# Substitutions at the interface between a nanobody and a NUDIX domain protein

The nanobody covers a strongly basic surface of its target, a NUDIX domain-containing protein. Strand, loop and helix residues form a patch in which lysines and arginine lie beside exposed hydrophobic side chains. All structures here are models, and every effect on binding is computed from them rather than measured.

Target sequence: MTDDDQDRDPALQFAALCHRRGRKGREVLLVTSSRGRWILPKGWPIDGQHPRQTALQEAWEEAGVKRGKPSKSALGSFESIKRFDDGEEIPCEIKVFEIKVQSMSKVFPEVKKRKRAWVSPKKAAKMIGDPALRDVFSML

Starting nanobody sequence: QLQLVESGGGLVQAGGSLRLSCTASGSIEEMGWFRQGPGKEREFVAVIDLENGETYYVDSVKGRFTISRDNAKNTLYLQMNSLKSEDTAVYYCAAVGVHEGQEVYWGKGTRVTVSS

Here is the predicted structure of the unmutated complex.
Amino acid sequence: MTDDDQDRDPALQFAALCHRRGRKGREVLLVTSSRGRWILPKGWPIDGQHPRQTALQEAWEEAGVKRGKPSKSALGSFESIKRFDDGEEIPCEIKVFEIKVQSMSKVFPEVKKRKRAWVSPKKAAKMIGDPALRDVFSML
Amino acid sequence: QLQLVESGGGLVQAGGSLRLSCTASGSIEEMGWFRQGPGKEREFVAVIDLENGETYYVDSVKGRFTISRDNAKNTLYLQMNSLKSEDTAVYYCAAVGVHEGQEVYWGKGTRVTVSS
């Protein structure tokens, strides 16, 4: 199951590691999943759209990132499990793009569905619900 | 407490137009529109940043709906053109006031019904 990804179309998502400088140092942005776990904003590929723009779009929709500068290439790629609301799980590759946040909106598409938090990278590593992504916060 | 009053809803034929208004009782940083169709969850429609004029729309309304503002009247508009039956919903105004942190205030809604 986990050893034959060359012959399969694996699930792929693009995630946004949104960060800013706060008064107490670097902060990163987490949001809650539909099941209440802390995650990075993320989503499925969009045909015709560069992955970094998909990550930026998900940061807007899920977390209210109004303007930000996404990295040209992924900061890293992480092997994870995608869990659906019905309990189904599939292998998923997550490519993480760094986004330097320039401004935030308080009214954004998923404002009623999502909690969001700006936290230190150290705290984010403790909060993140996906163990595959725990080390991403040390890469800043 | 910020108060929001929507108006302009009604019954309209498919292909027709309506203009919704939302008037706020205080100073507003951001305003937007959401809607809730029959049996559906409330969904985002559009938002405008009142400081810089940036707008964002859900894909299903791009090119048909225009969000705009009248700062002198503290009023947000949603011009809805080329209306379709799937646009039938209660439309809610949402806003964040200046100095209000992240609290989002909601109006009571105005009903839009698009008939075929």

Residues are numbered sequentially along each chain, without an antibody numbering scheme. The target presents Lys66 and Arg67 on a strand, a loop running from Ser105 to Pro109, and helical residues including Trp60, Val111 and Lys112. Each mutant is built on and compared with the template, meaning the best design so far.

## Y56M

Y56M is predicted to boost binding greatly. Binder Tyr56 lies against target Trp60 and Lys66 and hydrogen-bonds to the Lys66 backbone. Methionine gives up that bond but touches both residues. New contacts also form between binder Phe34 and target Pro109, and between binder Glu54 and target Lys66. The flexible side chain may let the surrounding interface settle more closely than tyrosine does. This mutant becomes the template.

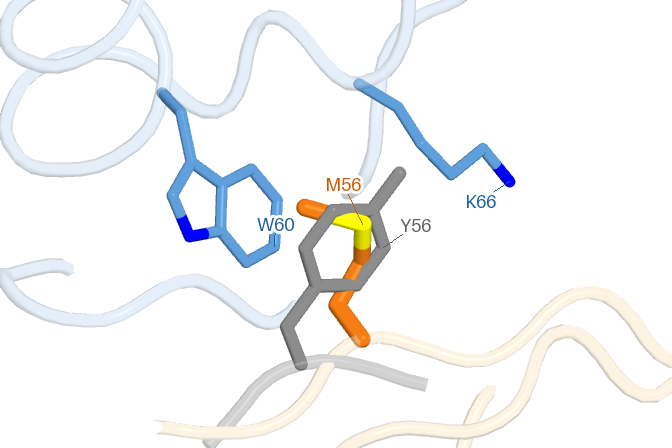
Y56M beside target Trp60 and Lys66, with the old side chain in gray, the new one in orange and target residues in blue. Here and below, any dashes link polar atoms that lie close in one sampled model; some don't hold up in repeat predictions, and the text doesn't count them.

## E30K, D49N and E54R

Together, E30K, D49N and E54R come out far behind in the prediction. In the template, binder Glu30 hydrogen-bonds to the target loop at Ser105, Lys106 and Val107. Binder Asp49 forms a salt bridge with target Lys66, and binder Glu54 with both Lys66 and Arg67. The mutant cannot be placed reliably on the target. Removing three acids and adding two bases probably sets up repulsion with this positive surface.

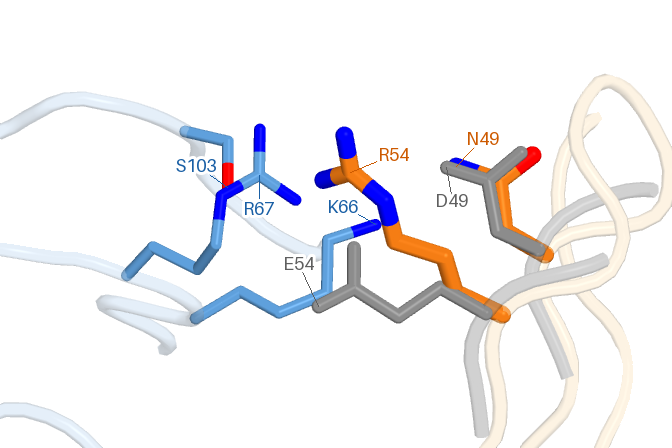
E54R and D49N, overlaid on the template's pose, near target Lys66, Arg67 and Ser103.

## E54R

On its own, E54R is predicted to destabilize the complex severely. The salt bridges to target Lys66 and Arg67 disappear, and the new arginine sits close to the like charge of Arg67. Binder Met56 also loses contact with target Lys66. Charge reversal is the likely cause, and the template keeps Glu54.

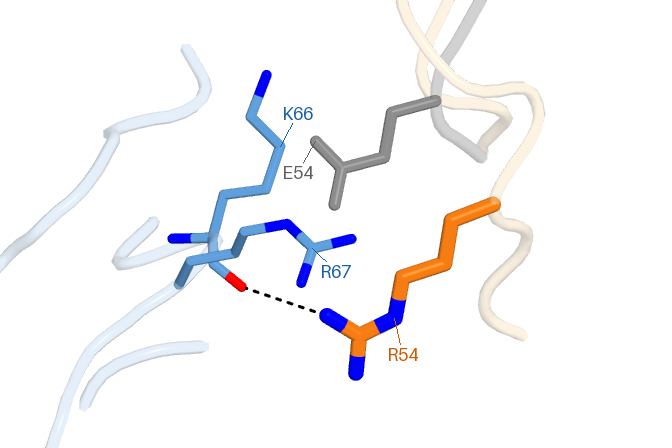
E54R next to target Lys66 and Arg67.

## E30R

A large loss of predicted binding follows from E30R. Binder Glu30 hydrogen-bonds to target Ser105 and to the backbone of Lys106 and Val107, whereas the arginine mutant has no dependable binding geometry. A carboxylate can accept hydrogen bonds from backbone amides. Arginine cannot, and its length and positive charge probably fit poorly between the target's lysines.

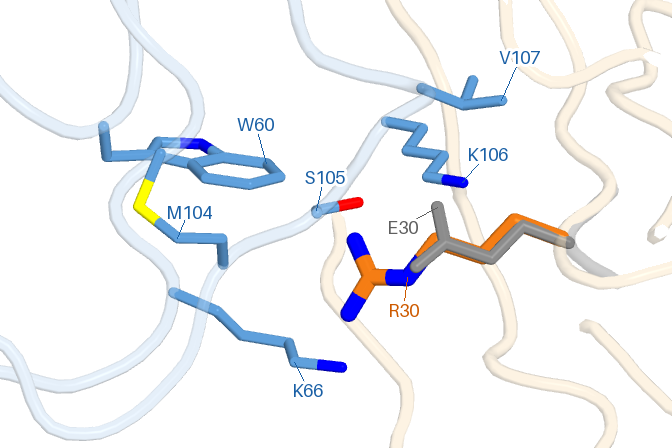
E30R superposed on the template's pose, with target Trp60, Lys66 and Met104 through Val107.

## A94Q, G101L and V104W

The mutant carrying A94Q, G101L and V104W falls far behind the template in the prediction. Binder Ala94 only grazes target Val107, binder Val104 skims target Lys106 and Val111, and the backbone of binder Gly101 hydrogen-bonds to target Lys106. With all three enlarged, the modelled placement becomes uncertain. Crowding is plausible, since a light contact need not mean spare room, but no single substitution can be blamed.

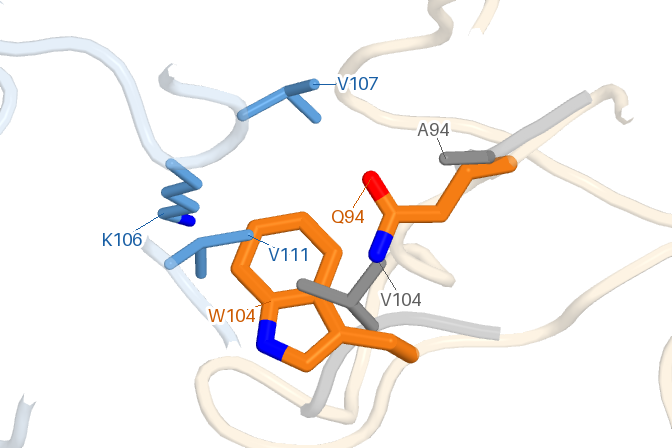
V104W and A94Q near target Lys106, Val107 and Val111.

## E29D, M56Q and Q102G

Combining E29D, M56Q and Q102G is predicted to diminish binding sharply. Binder Asp29 keeps the salt bridge to target Lys106 but no longer lies along its side chain. Binder Gln56 retains target Trp60 and loses Lys66, and Q102G removes a hydrogen bond to target Arg116. Binder Glu54 also disengages from target Lys66. Several modest losses appear to add up.

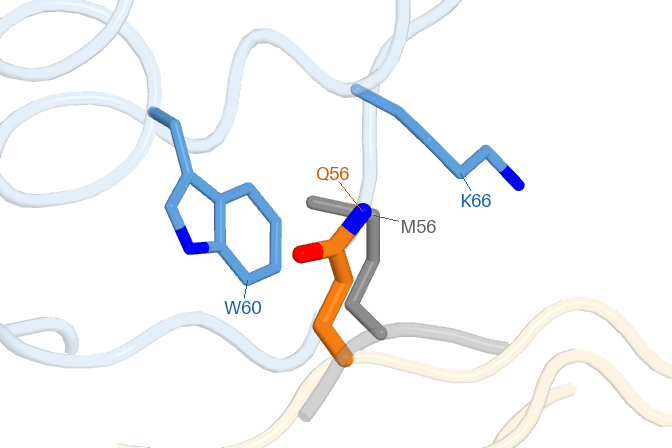
M56Q beside target Trp60 and Lys66.

## E30R, V96Y and Q102N

With E30R, V96Y and Q102N, the complex is predicted to be much less stable. Binder Glu30 and Val96 normally meet the target loop around Lys106, while binder Gln102 reaches target Arg116. The mutant's model is too uncertain to assign new contacts. E30R alone is enough for a large decline, and its companions do not rescue it.

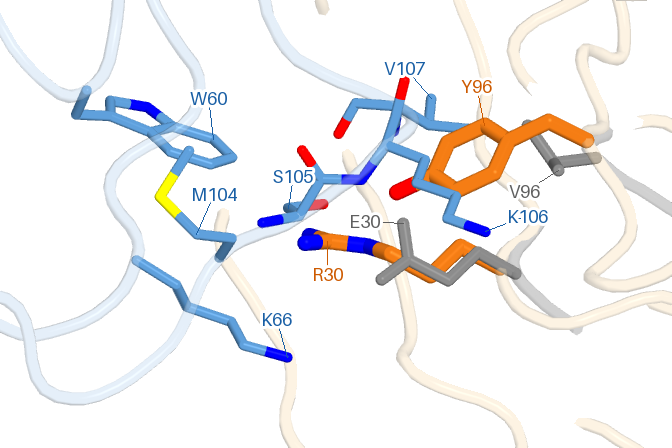
E30R and V96Y laid onto the template's pose, near target Trp60, Lys66 and Met104 through Val107.

## E29R, V96I and G101E

The prediction puts E29R, V96I and G101E far behind. All three positions face target Lys106. Binder Arg29 loses the salt bridge and finds no lasting partner, Ile96 preserves the valine's contact, and Glu101 adds a salt bridge while keeping its backbone hydrogen bond. Binder Glu30 no longer rests against the lysine. The new ion pair seems insufficient to offset the other changes, which include an added positive charge.

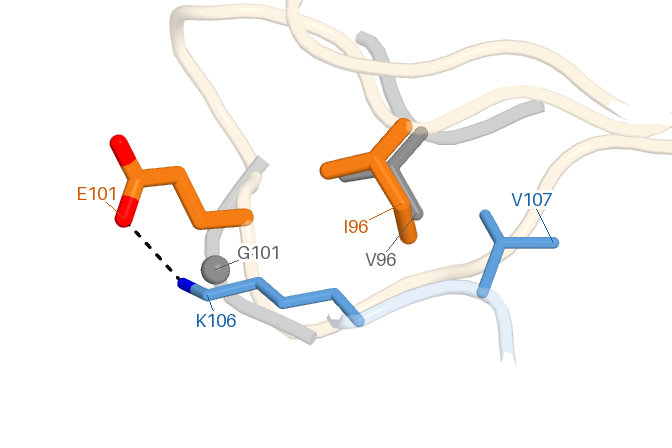
V96I and G101E beside target Lys106 and Val107.

## E54Y

E54Y is predicted to diminish binding. The tyrosine lies against target Lys66 and Arg67 but cannot replace the glutamate's salt bridges, and binder Met56 loses touch with Lys66. This neutral residue costs less than arginine does, suggesting that binder position 54 responds mainly to charge: negative is preferred to neutral, and neutral to positive.

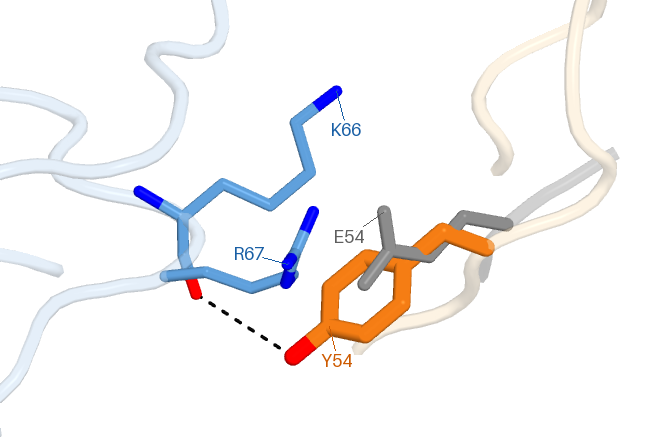
E54Y with target Lys66 and Arg67.

## E30W, A94F and G101Y

Introducing E30W, A94F and G101Y is predicted to destabilize the complex greatly. Aromatic rings replace binder Glu30 and Gly101, both hydrogen-bonded to the target loop, and the small Ala94 near target Val107. No trustworthy arrangement of the two proteins emerges. The combined bulk may keep the loop from seating against the nanobody.

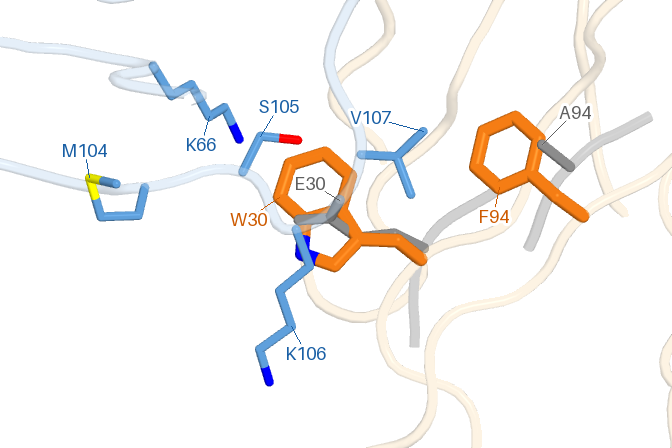
E30W and A94F near target Lys66 and Met104 through Val107.

## E51L, M56Y and G101E

Predicted binding drops steeply with E51L, M56Y and G101E. Binder position 51 has no persistent target contact in either form. The restored Tyr56 regains its hydrogen bond to the backbone of target Lys66, but binder Glu101 now only brushes target Lys106, and binder Glu29 and Glu30 lose their close fit against Lys106. Undoing Y56M probably explains part of the decline. The template still carries Y56M alone.

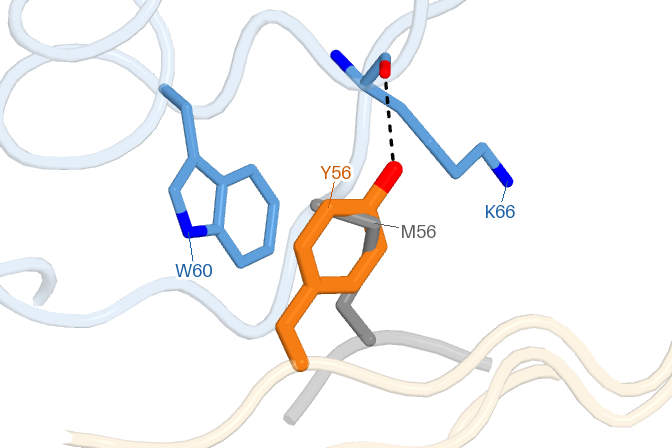
M56Y beside target Trp60 and Lys66.

## M56R, V96A and G101S

M56R, V96A and G101S together come out ahead in the prediction. Binder Arg56 rests on target Trp60 and trades side-chain contact with Lys66 for a hydrogen bond to its backbone. Binder Ala96 and Ser101 preserve their predecessors' contacts with target Lys106, which gains hydrogen bonds to the backbone of binder Gly97 and His99. The smaller residue at 96 may let this binder loop close around the lysine, although the individual effects are not separated. All three substitutions enter the template.

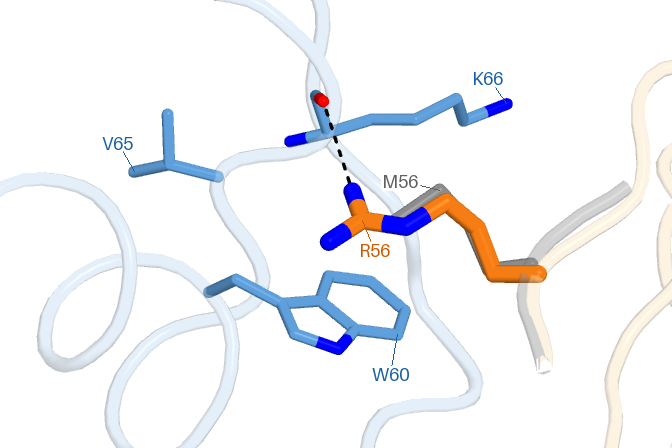
M56R with target Trp60, Val65 and Lys66.

## R56K

R56K leaves predicted binding essentially unchanged. The lysine lacks arginine's hydrogen bond to the target backbone but lies against both target Trp60 and Lys66. Both side chains offer a long aliphatic stem, which may matter more here than the hydrogen bond. The template retains Arg56.

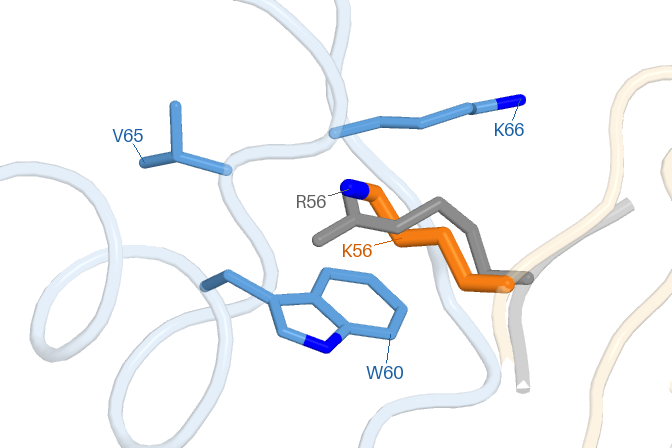
R56K with target Trp60, Val65 and Lys66.

## E30A, R56W and H99E

The mutant with E30A, R56W and H99E comes out about level in the prediction. Binder Ala30 touches target Val107 but forfeits the glutamate's hydrogen bonds and the salt bridge it makes to target Lys66 in this template. Binder Trp56 contacts target Trp60 and Lys66, and binder Glu99 keeps the backbone bond to target Lys106. Either Glu30 is less important than its contacts suggest, or the other substitutions compensate. None is carried forward.

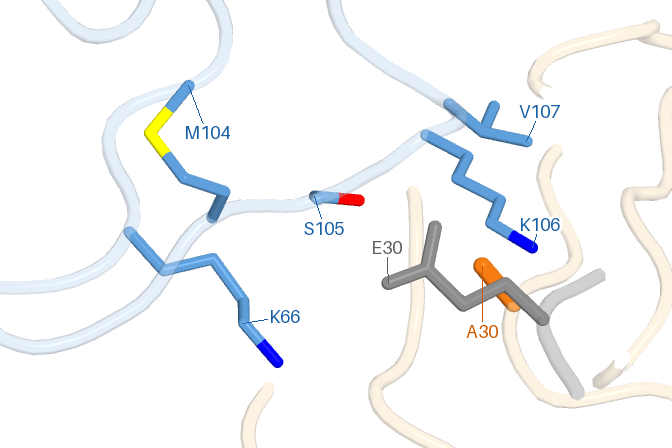
E30A near target Lys66 and Met104 through Val107.

## E29Q, E30D and A96Y

E29Q, E30D and A96Y are jointly predicted to diminish binding greatly. Binder Gln29 exchanges a salt bridge with target Lys106 for a hydrogen bond. The shorter Asp30 still reaches that lysine's backbone but loses its polar links to target Lys66, Ser105 and Val107. Binder Tyr96 touches Lys106, while the backbone bonds from binder Gly97, His99 and Ser101 all vanish. The ring may displace the lysine from its cradle.

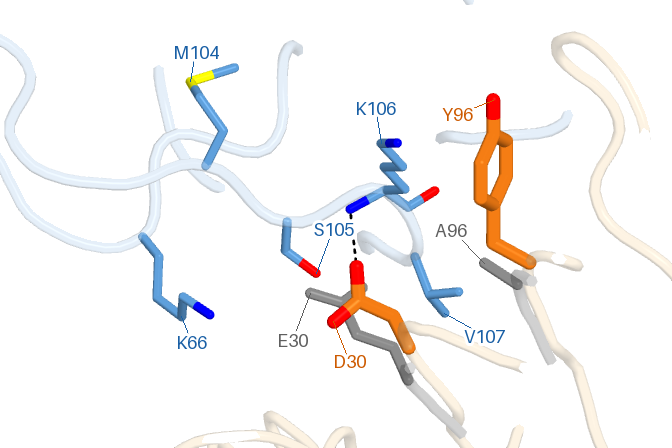
E30D and A96Y near target Lys66 and Met104 through Val107.

## E54D

The predicted stability of the complex hardly changes with E54D. Aspartate maintains the salt bridge to target Arg67, although the one between binder Glu30 and target Lys66 is lost. Charge therefore seems more important than length at binder position 54. Glu54 stays in the template.

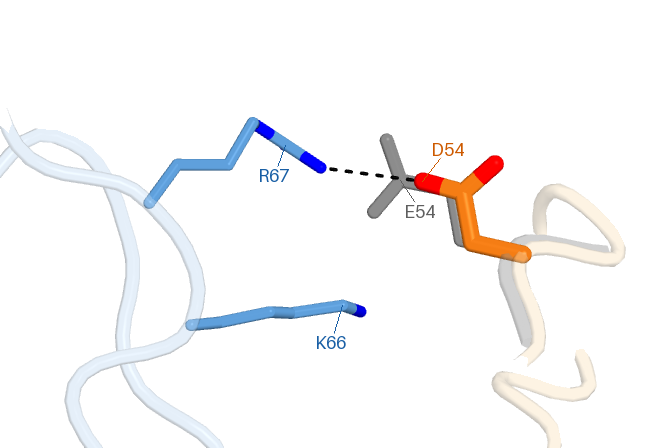
E54D beside target Lys66 and Arg67.

## E54D, A94Y and A95V

When E54D is joined by A94Y and A95V, the mutant comes out far behind in the prediction. Both binder alanines make only glancing contact with target Val107, and the mutant has no well-defined bound position. Because E54D alone is tolerated, the larger residues at 94 and 95 are the likely cause, perhaps through crowding or distortion of the nanobody.

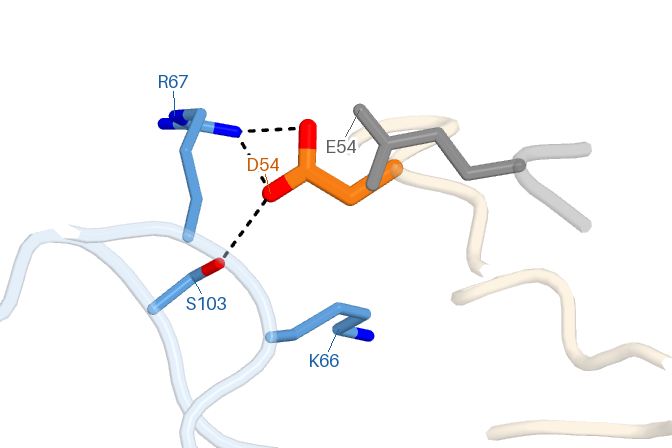
E54D near target Lys66, Arg67 and Ser103.

## E29I, D49Y and S101M

The combination of E29I, D49Y and S101M is predicted to stabilize the complex. Binder Tyr49 gives up a salt bridge to target Lys66, instead lying against Lys66 and Ser105 and hydrogen-bonding to the serine. Binder Arg56 also gains contact with Lys66. In contrast, binder Ile29 and Met101 lose their predecessors' hold on target Lys106. Binder Glu30 loses its salt bridge, and Gln102 its bond to target Arg116. The contacts around Tyr49 are a plausible source of the gain, but no mutant isolates D49Y. This mutant becomes the template.

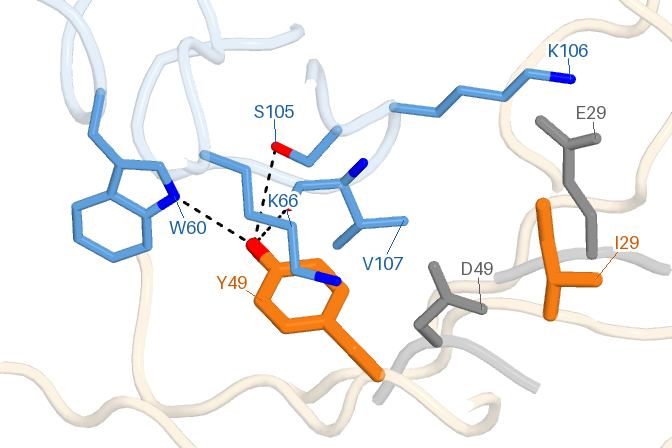
D49Y and E29I with target Trp60, Lys66 and Ser105 through Val107.

## The design with E29I, D49Y, Y56R, V96A and G101M

This last template is the best design overall. It comes out far ahead of the starting nanobody in the prediction, and its interface is modelled with confidence.

Final nanobody sequence: QLQLVESGGGLVQAGGSLRLSCTASGSIIEMGWFRQGPGKEREFVAVIYLENGETRYVDSVKGRFTISRDNAKNTLYLQMNSLKSEDTAVYYCAAAGVHEMQEVYWGKGTRVTVSS

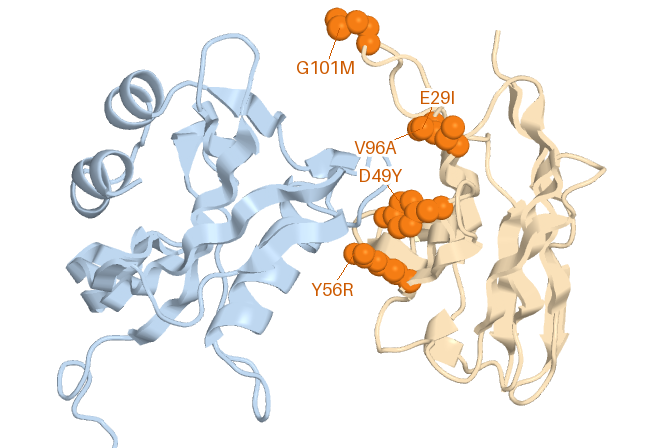
The whole final complex, with the target in pale blue, the binder in pale orange and side chains that differ from the start as orange spheres.

## What this target wants from a binder

Along the target's basic strand, the predictions favor an acid at binder position 54, either glutamate or aspartate, opposite Arg67. Binder position 56 suits a side chain that can lie against target Trp60. Methionine is preferred to tyrosine, and in a later background arginine and lysine perform alike. Tyrosine at binder position 49, spanning target Lys66 and Ser105, belongs to the best combination.

At the target loop, the favored designs use binder Glu30 to hydrogen-bond to the backbone, although alanine is tolerated in one combination. A small residue at binder position 96 accompanies backbone bonds from positions 97 and 99 to target Lys106. Binder Phe34, Phe44, Val47 and Trp106 cover the hydrophobic patch formed by target Trp60, Val107, Pro109 and Val111, but their importance is not tested by substitution.

The predictions argue against positive charge at binder positions 30 and 54. They also disfavor bulky residues at positions 94 to 96, though that evidence comes only from combined substitutions. Extra salt bridges alone do not ensure better predicted binding, and the models favor a few well-placed acids, close nonpolar contact and room for the target loop.